A lysine on a helix of the target, an RNA-binding S4 domain-containing protein, stood at the meeting point of acidic and polar side chains from a 78-residue minibinder. All structures and binding effects described here were computed rather than measured, and they may be mistaken.

Target sequence: MTSFKINSEYIELIKLLKACGVAENGGHAQAMVDAGDIRVNGEIEKRKRAKLKPGDKVETPQGSITIE

Starting binder: MSKEELKRRAKILRDLFREGDPRKRAILRRRLRIFRRHIRRYLKGNISLQAQFSMDDGEDDETVAATLQDFIDYLNAQ

In silico complex, binder last:
Amino acid sequence: MTSFKINSEYIELIKLLKACGVAENGGHAQAMVDAGDIRVNGEIEKRKRAKLKPGDKVETPQGSITIE
Amino acid sequence: MSKEELKRRAKILRDLFREGDPRKRAILRRRLRIFRRHIRRYLKGNISLQAQFSMDDGEDDETVAATLQDFIDYLNAQ
């Protein structure tokens, strides 16, 4: 499990996926989200610009990321 | 580049991406690639903010415009 610290109230899902290296770019991040490959707090997340806040847990095919 | 110049250029690009004129797409994407380097330089040393305001060619125009607006809001709060 990996953590990602943010300096703001939130980070958008596709920005997180890119920053963590799970997605190569925004297009790849969007495709992963559209395919249902990403869960946020246990639920499949289909919104590419979903706002992730400290405490949220993101599950990806490459592992889990906790927002801090 | 100064905070005020970054804000001015971000507002111009935001509005152009919101307009979505297909005749301007290639030029606008080139301007975005140049401008994002200035953003990254301004945010040097802050990995999370660089991630928050990242933009690339794979993101659609609406997402780019929203990111530029978020950056403008960040600069206004500085």
């Amino acid at each position: 499990m990996t953590s990602f610290k943010i300096n703001s109230e939130y980070i958008e899902l596709i920005k997180l996926l890119k920053a963590c290296g799970v997605a190569e770019n925004g297009g790849h991040a969007q495709a992963m989200v559209d395919a249902g490959d990403i869960r946020v707090n246990g639920e499949i997340e289909k919104r590419k610009r979903a706002k992730l806040k400290p405490g949220d847990k993101v599950e990806t095919p490459q592992g889990s990321i906790t927002i801090e | 580049m100064s905070k005020e110049e970054l804000k001015r250029r971000a507002k111009i690009l935001r509005d152009l991406f919101r307009e979505g004129d297909p005749r301007k797409r290639a030029i606008l994407r080139r301007r975005l690639r140049i401008f994002r380097r200035h953003i990254r330089r301004y945010l040097k040393g802050n990995i999370s903010l660089q991630a928050q305001f990242s933009m690339d060619d794979g993101e659609d125009d609406e997402t780019v415009a929203a990111t530029l607006q978020d950056f403008i809001d960040y600069l206004n709060a500085q």

That lysine was Lys18. In a binder loop, Asp56 formed a salt bridge with it, Glu59 paired with both it and target Lys15, and Asp60 paired with target Lys48. The binder's third helix lay along target Ile6, Asn7 and Ser8, while its fourth set Thr67 against target Lys15. Each variant was compared with the best design up to that point, called the parent sequence.

In this model, D56N appeared to leave the binder far worse at binding. Loop residue Asp56 had paired with target Lys18, rested against Asn25 and hydrogen-bonded to the Gly26 backbone, whereas the variant could not be placed reliably. Asparagine has nearly the same shape, so the missing charge was the likely cause.

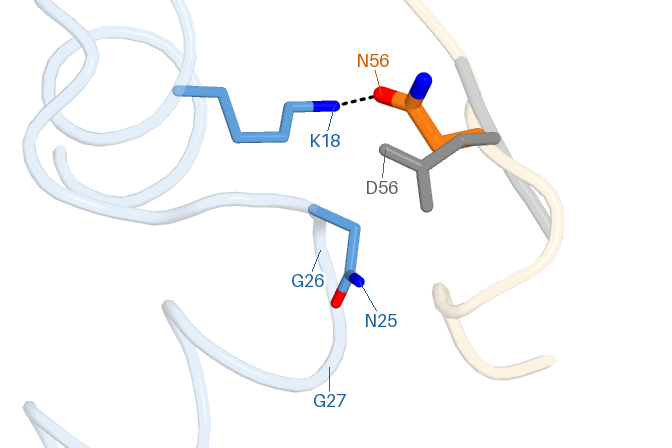
D56N is shown with the old side chain in gray, the new in orange, and target Lys18, Asn25, Gly26 and Gly27 in blue. Dashes in these pictures mark polar contacts in a single prediction; some don't hold up in repeat predictions, and the text doesn't count them.

L49K rendered the binder less potent in predicted binding. Leu49, in the third helix, had only grazed target Asn7, and lysine only grazed target Ser8. Such marginal contacts did not explain the loss.

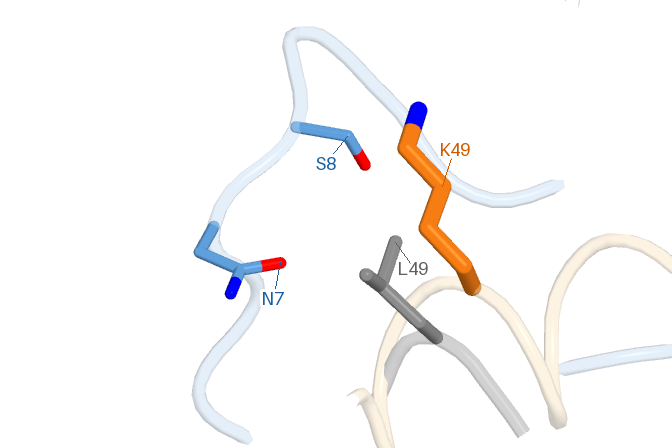
L49K is shown beside target Asn7 and Ser8.

What S54E did was reduce predicted binding. The binder's loop kept its backbone hydrogen bond to target Lys15 but lost the serine's bond to target Lys18. Glutamate formed no salt bridge in exchange, perhaps because it was too long for this spot.

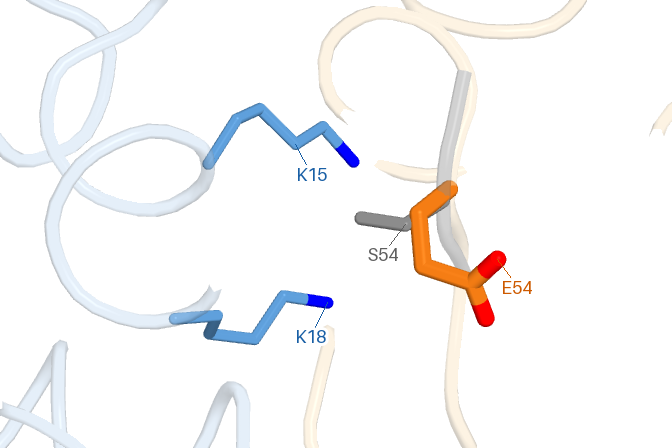
S54E is shown with target Lys15 and Lys18.

Introduced into the parent sequence, D60Y produced a large loss in computed binding. Loop residue Asp60 had formed a salt bridge with target Lys48, and with tyrosine no dependable complex emerged. Lost charge, added bulk or both could have been responsible.

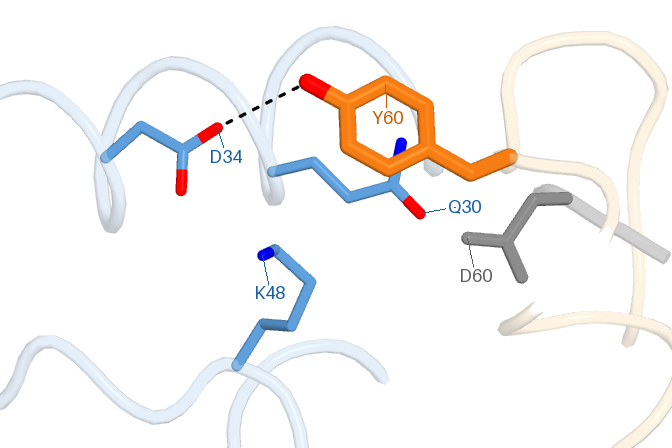
D60Y is shown near target Gln30, Asp34 and Lys48.

For predicted binding, E59Q was very harmful. Binder Glu59 had lain against target Ile14 and Gly26 while bridging Lys15 and Lys18, and the variant's placement was uncertain. Glutamine preserves length but is neutral, which again pointed to charge.

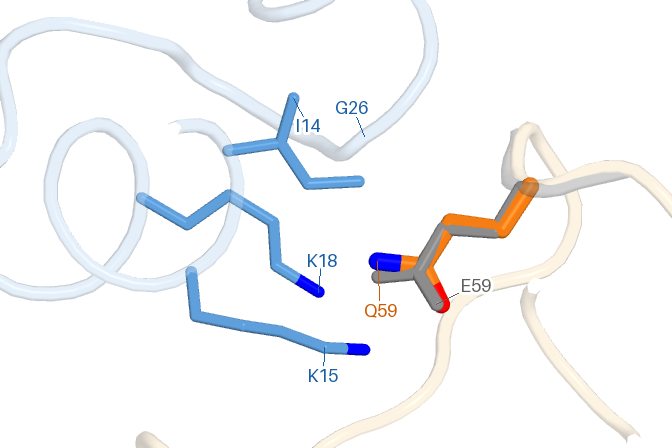
E59Q is laid onto the earlier design's pose, with target Ile14, Lys15, Lys18 and Gly26.

The Q52F/G58L/T67Q/D70F variant, modelled with the target, was seemingly a much weaker binder. In the parent sequence, Gln52 and Thr67 had hydrogen-bonded to target Ser8 and Lys15 respectively, Gly58 had brushed target Gly26 and Gly27, and Asp70 had sat near target Glu12. The variant gave no trustworthy arrangement, and no single change could be blamed.

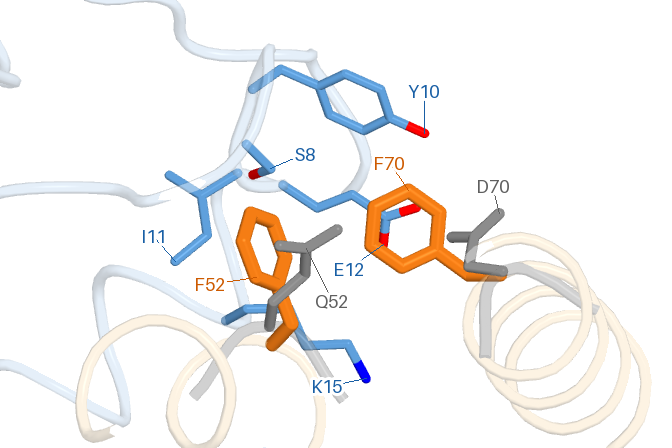
Q52F and D70F are laid onto the earlier design's pose, with target Ser8, Tyr10, Ile11, Glu12 and Lys15.

In the model, Q52E/M55E/G58K/E59D appeared to leave the binder worse at binding. It altered the partners of target Ser8, Lys15 and Lys18, along with binder Met55 and Gly58, which had scarcely reached the target. The new contacts could not be read reliably, nor the effects separated, and the starting design remained the parent sequence.

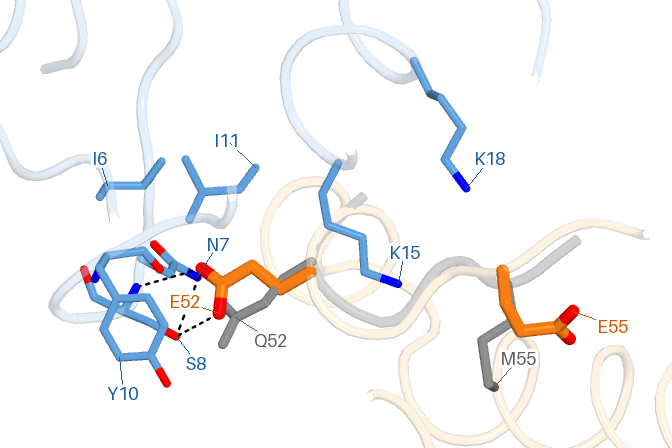
Q52E and M55E are shown with target Ile6, Asn7, Ser8, Tyr10, Ile11, Lys15 and Lys18.

G58Y rendered the binder more potent in predicted binding. Where the loop glycine had hardly met target Gly26 and Gly27, tyrosine lay against target Asn25. A flat ring can cover a side-chain amide, and that added surface probably helped. Tyr58 was carried forward.

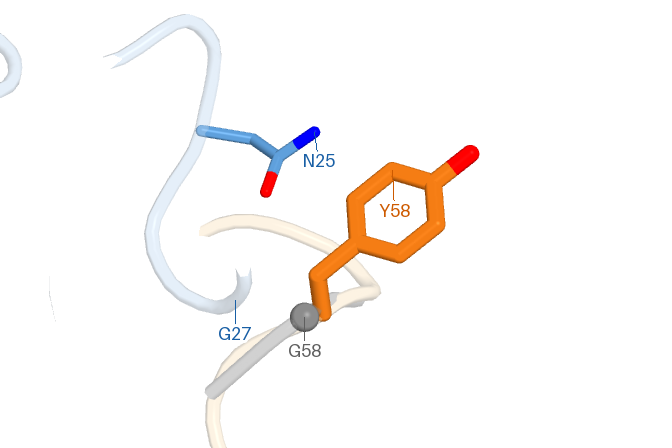
G58Y is shown beside target Asn25 and Gly27.

What A66G did, basically, was leave predicted binding as it was. Either residue at this fourth-helix position only skimmed target Arg49. Binder Asp70 gained a salt bridge to that arginine, possibly offset by glycine's poor support of helices, and the change was not kept.

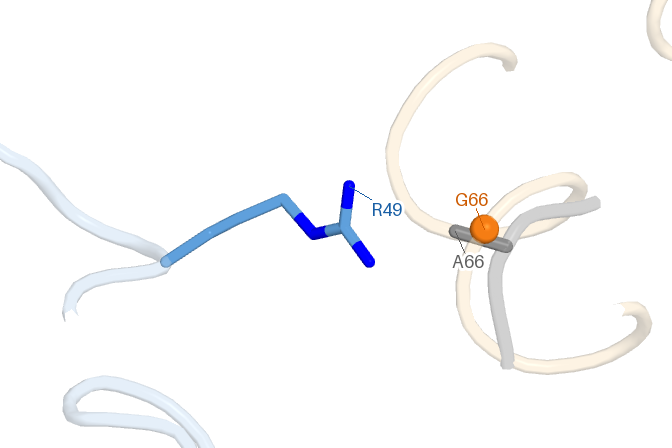
A66G is shown near target Arg49.

Placed in the parent sequence, S48W produced a loss in modelled binding. Tryptophan in the third helix still touched target Ile6 and Asn7 but lacked serine's hydrogen bond to the Asn7 backbone. Binder Asn46 also lost its bond to Asn7, and binder Thr67 its packing against target Lys15, although binder Glu59 gained contact with target Gly26. The large ring may have shifted the fit.

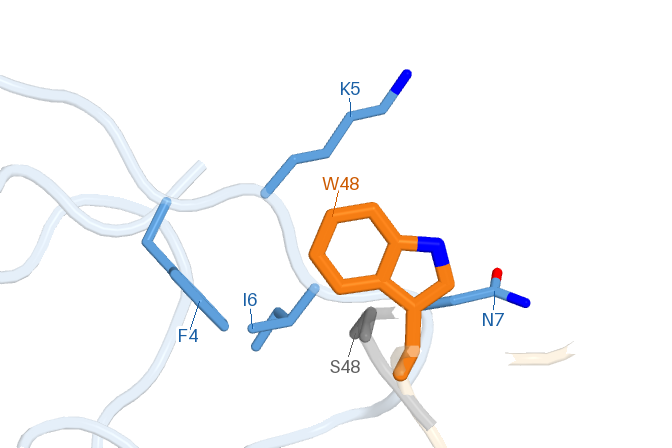
S48W is shown with target Phe4, Lys5, Ile6 and Asn7.

For computed binding, Y58W was inconsequential. Tryptophan rested on target Asn25 as tyrosine had, suggesting that either aromatic face would serve. The parent sequence kept Tyr58.

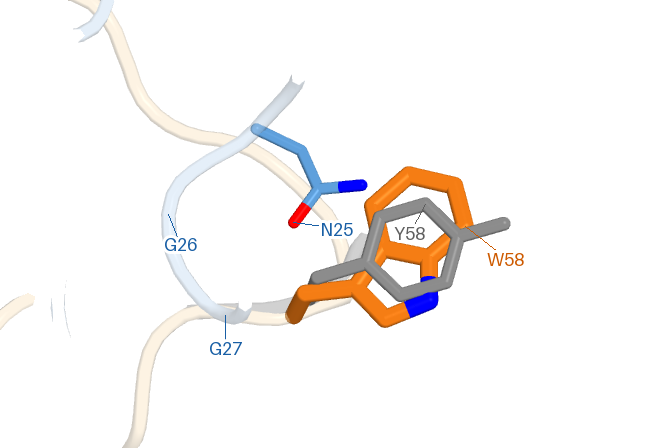
Y58W is shown with target Asn25, Gly26 and Gly27.

The modelled D70W variant was seemingly a weaker binder. Asp70, in the fourth helix, had sat close to the like charge of target Glu12, while tryptophan hydrogen-bonded to target Tyr10 and lay across Tyr10, Ile11 and Glu12. These apparently better contacts did not account for the result.

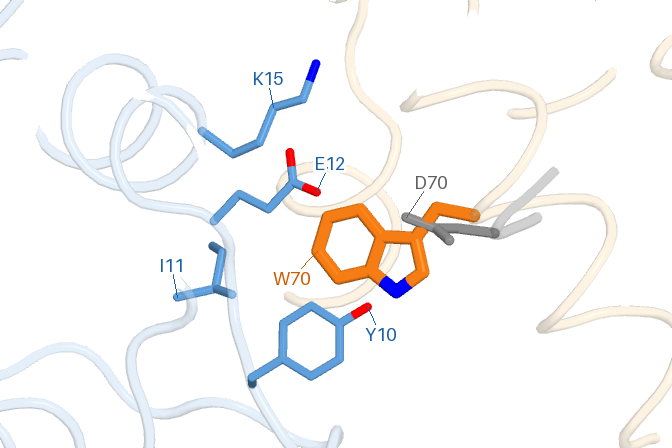
D70W is shown with target Tyr10, Ile11, Glu12 and Lys15.

In this model, E59D appeared to leave the binder better at binding. The shorter acid kept the salt bridge to target Lys18 and gave up the one to Lys15. Binder Tyr58 gained a backbone-to-backbone hydrogen bond with target Gly27, and binder Thr63 a bond to target Lys48, while binder Asn46 and Ser54 lost theirs to target Asn7 and Lys18. Aspartate may have let the loop settle more favorably without sacrificing charge. The change was kept, although it had earlier belonged to a losing combination.

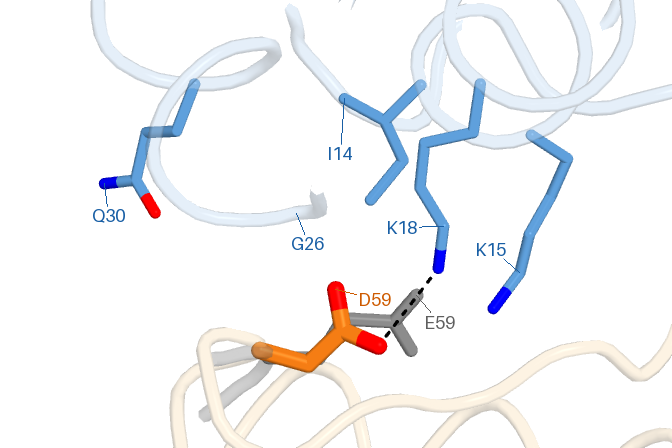
E59D is shown with target Ile14, Lys15, Lys18, Gly26 and Gln30.

Q52L rendered the binder less potent in computed binding. This third-helix position traded a hydrogen bond to target Ser8 for nonpolar contact with target Ile11. In this background, the packing apparently did not repay the lost bond.

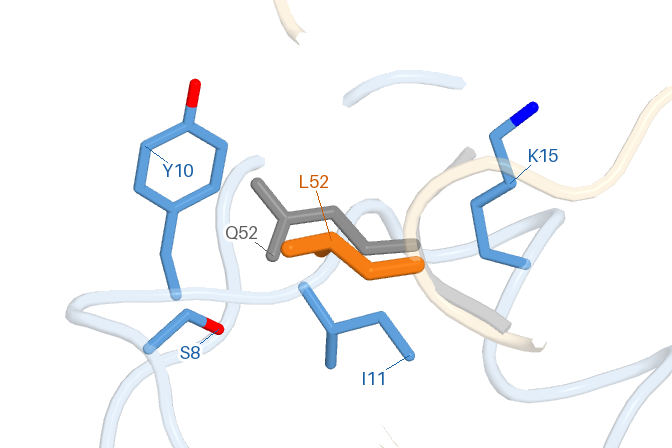
Q52L is shown with target Ser8, Tyr10, Ile11 and Lys15.

What D59V did was sharply reduce predicted binding. Valine could not replace the salt bridge to target Lys18, and the binder found no well-defined position. Together with the glutamine result, this argued for a negative charge here.

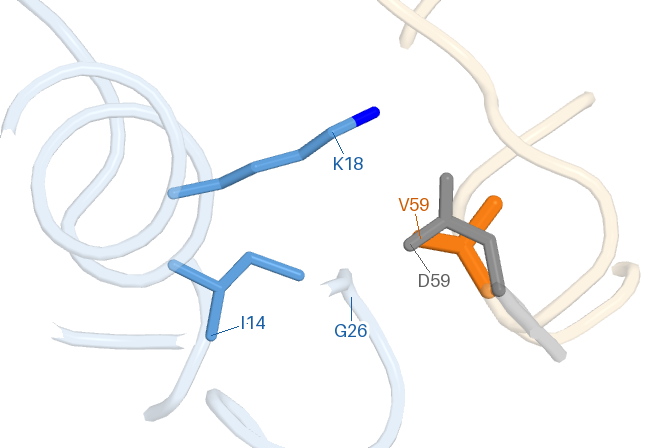
D59V is shown with target Ile14, Lys18 and Gly26.

Introduced into the parent sequence, T63V produced no net change in expected binding. The fourth-helix threonine's hydrogen bond to target Lys48 gave way to packing against target Ile14, and binder Asn46 regained its bond to target Asn7. The exchanges seemingly balanced, and Thr63 stayed.

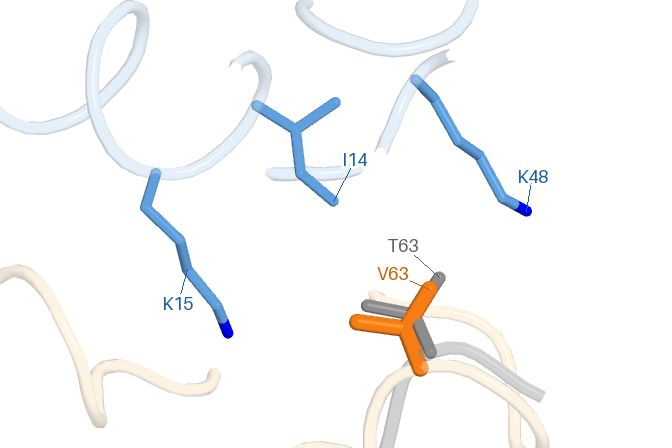
T63V is shown with target Ile14, Lys15 and Lys48.

For predicted binding, N46T made no real difference. Both residues at this loop position had only glancing contact with target Asn7. Binder Ser48 and Ser54 gained hydrogen bonds to target Asn7 and Lys18 without evident benefit, and the change was dropped.

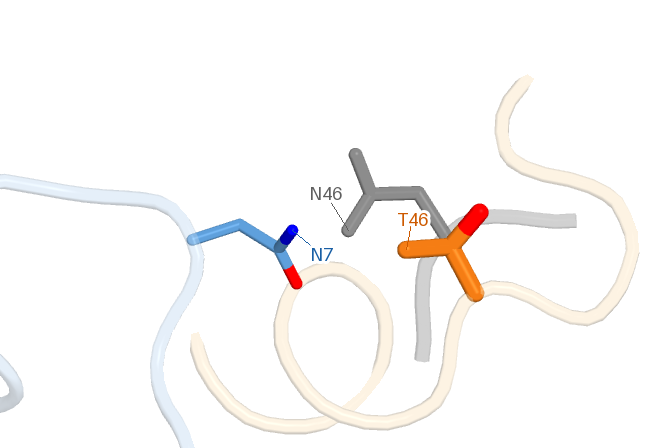
N46T is shown beside target Asn7.

The K24H/N46D/S48Q/Q52L variant, modelled in the complex, was seemingly a stronger binder. Binder position 24 had no lasting target contact before or after, and position 46 lost its faint touch on target Asn7. Gln48 only brushed target Lys5, Ile6 and Asn7, giving up serine's packing and its bond to the Asn7 backbone. Leu52 lost the hydrogen bond to target Ser8 but nestled against both Ser8 and Ile11. Since Q52L alone had been unfavorable, the gain presumably depended on its companions, though the contacts did not show how. All four changes entered the parent sequence.

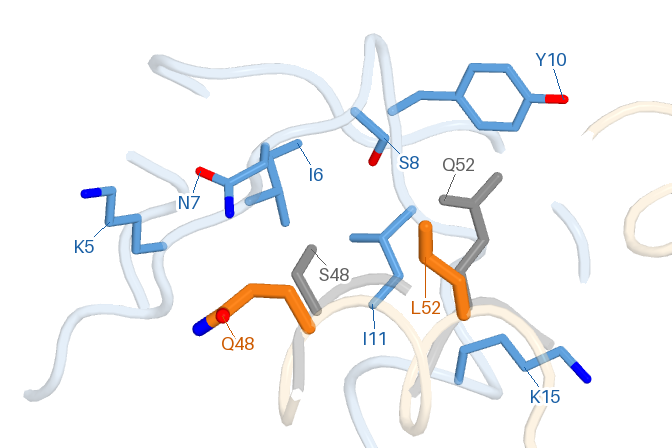
Q52L and S48Q are shown with target Lys5, Ile6, Asn7, Ser8, Tyr10, Ile11 and Lys15.

In the model, Y58S appeared to leave the binder far worse at binding. Tyrosine had covered target Asn25 and made a backbone hydrogen bond with target Gly27. Serine still touched Asn25 and hydrogen-bonded to it and to the backbones of Gly26 and Gly27. Those bonds apparently could not substitute for an aromatic surface, perhaps because exposed polar groups bond about as well with water.

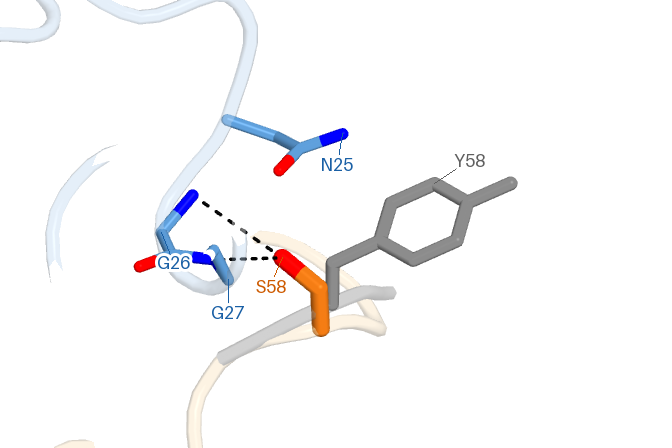
Y58S is shown with target Asn25, Gly26 and Gly27.

The best design overall carried K24H/N46D/S48Q/Q52L/G58Y/E59D. It was predicted to bind far better than the starting binder, and its interface was modelled with confidence.

Final binder: MSKEELKRRAKILRDLFREGDPRHRAILRRRLRIFRRHIRRYLKGDIQLQALFSMDDYDDDETVAATLQDFIDYLNAQ

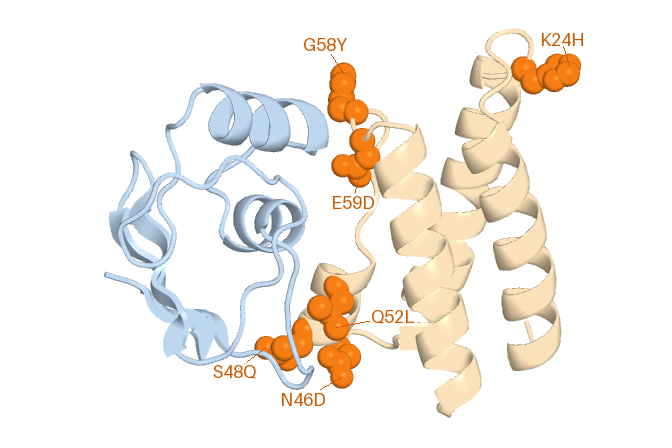
The whole final complex is shown with the target in pale blue, the binder in pale orange, and side chains that differ from the start as orange spheres.

Above all, the predictions favored an acidic binder loop facing the target's lysines, with Asp56 and Asp59 paired to target Lys18 and Asp60 to target Lys48. Every neutral replacement tried at these positions was very costly, and at 59 aspartate did better than glutamate. They also favored an aromatic residue at binder position 58, tyrosine or tryptophan, against target Asn25. Around this core, binder Ser54 and Thr67 held target Lys15, although Thr67 was never changed alone, and position 63 accepted threonine or valine. Binder Leu52, against target Ser8 and Ile11, was favored only with its accompanying changes.

The predictions argued against removing the loop's charges or its aromatic ring, and against lysine at binder position 49, glutamate at 54 and tryptophan at 48 or 70. Extra contacts alone were a poor guide, and what the modelled site rewarded was well-placed negative charge with an aromatic face beside it.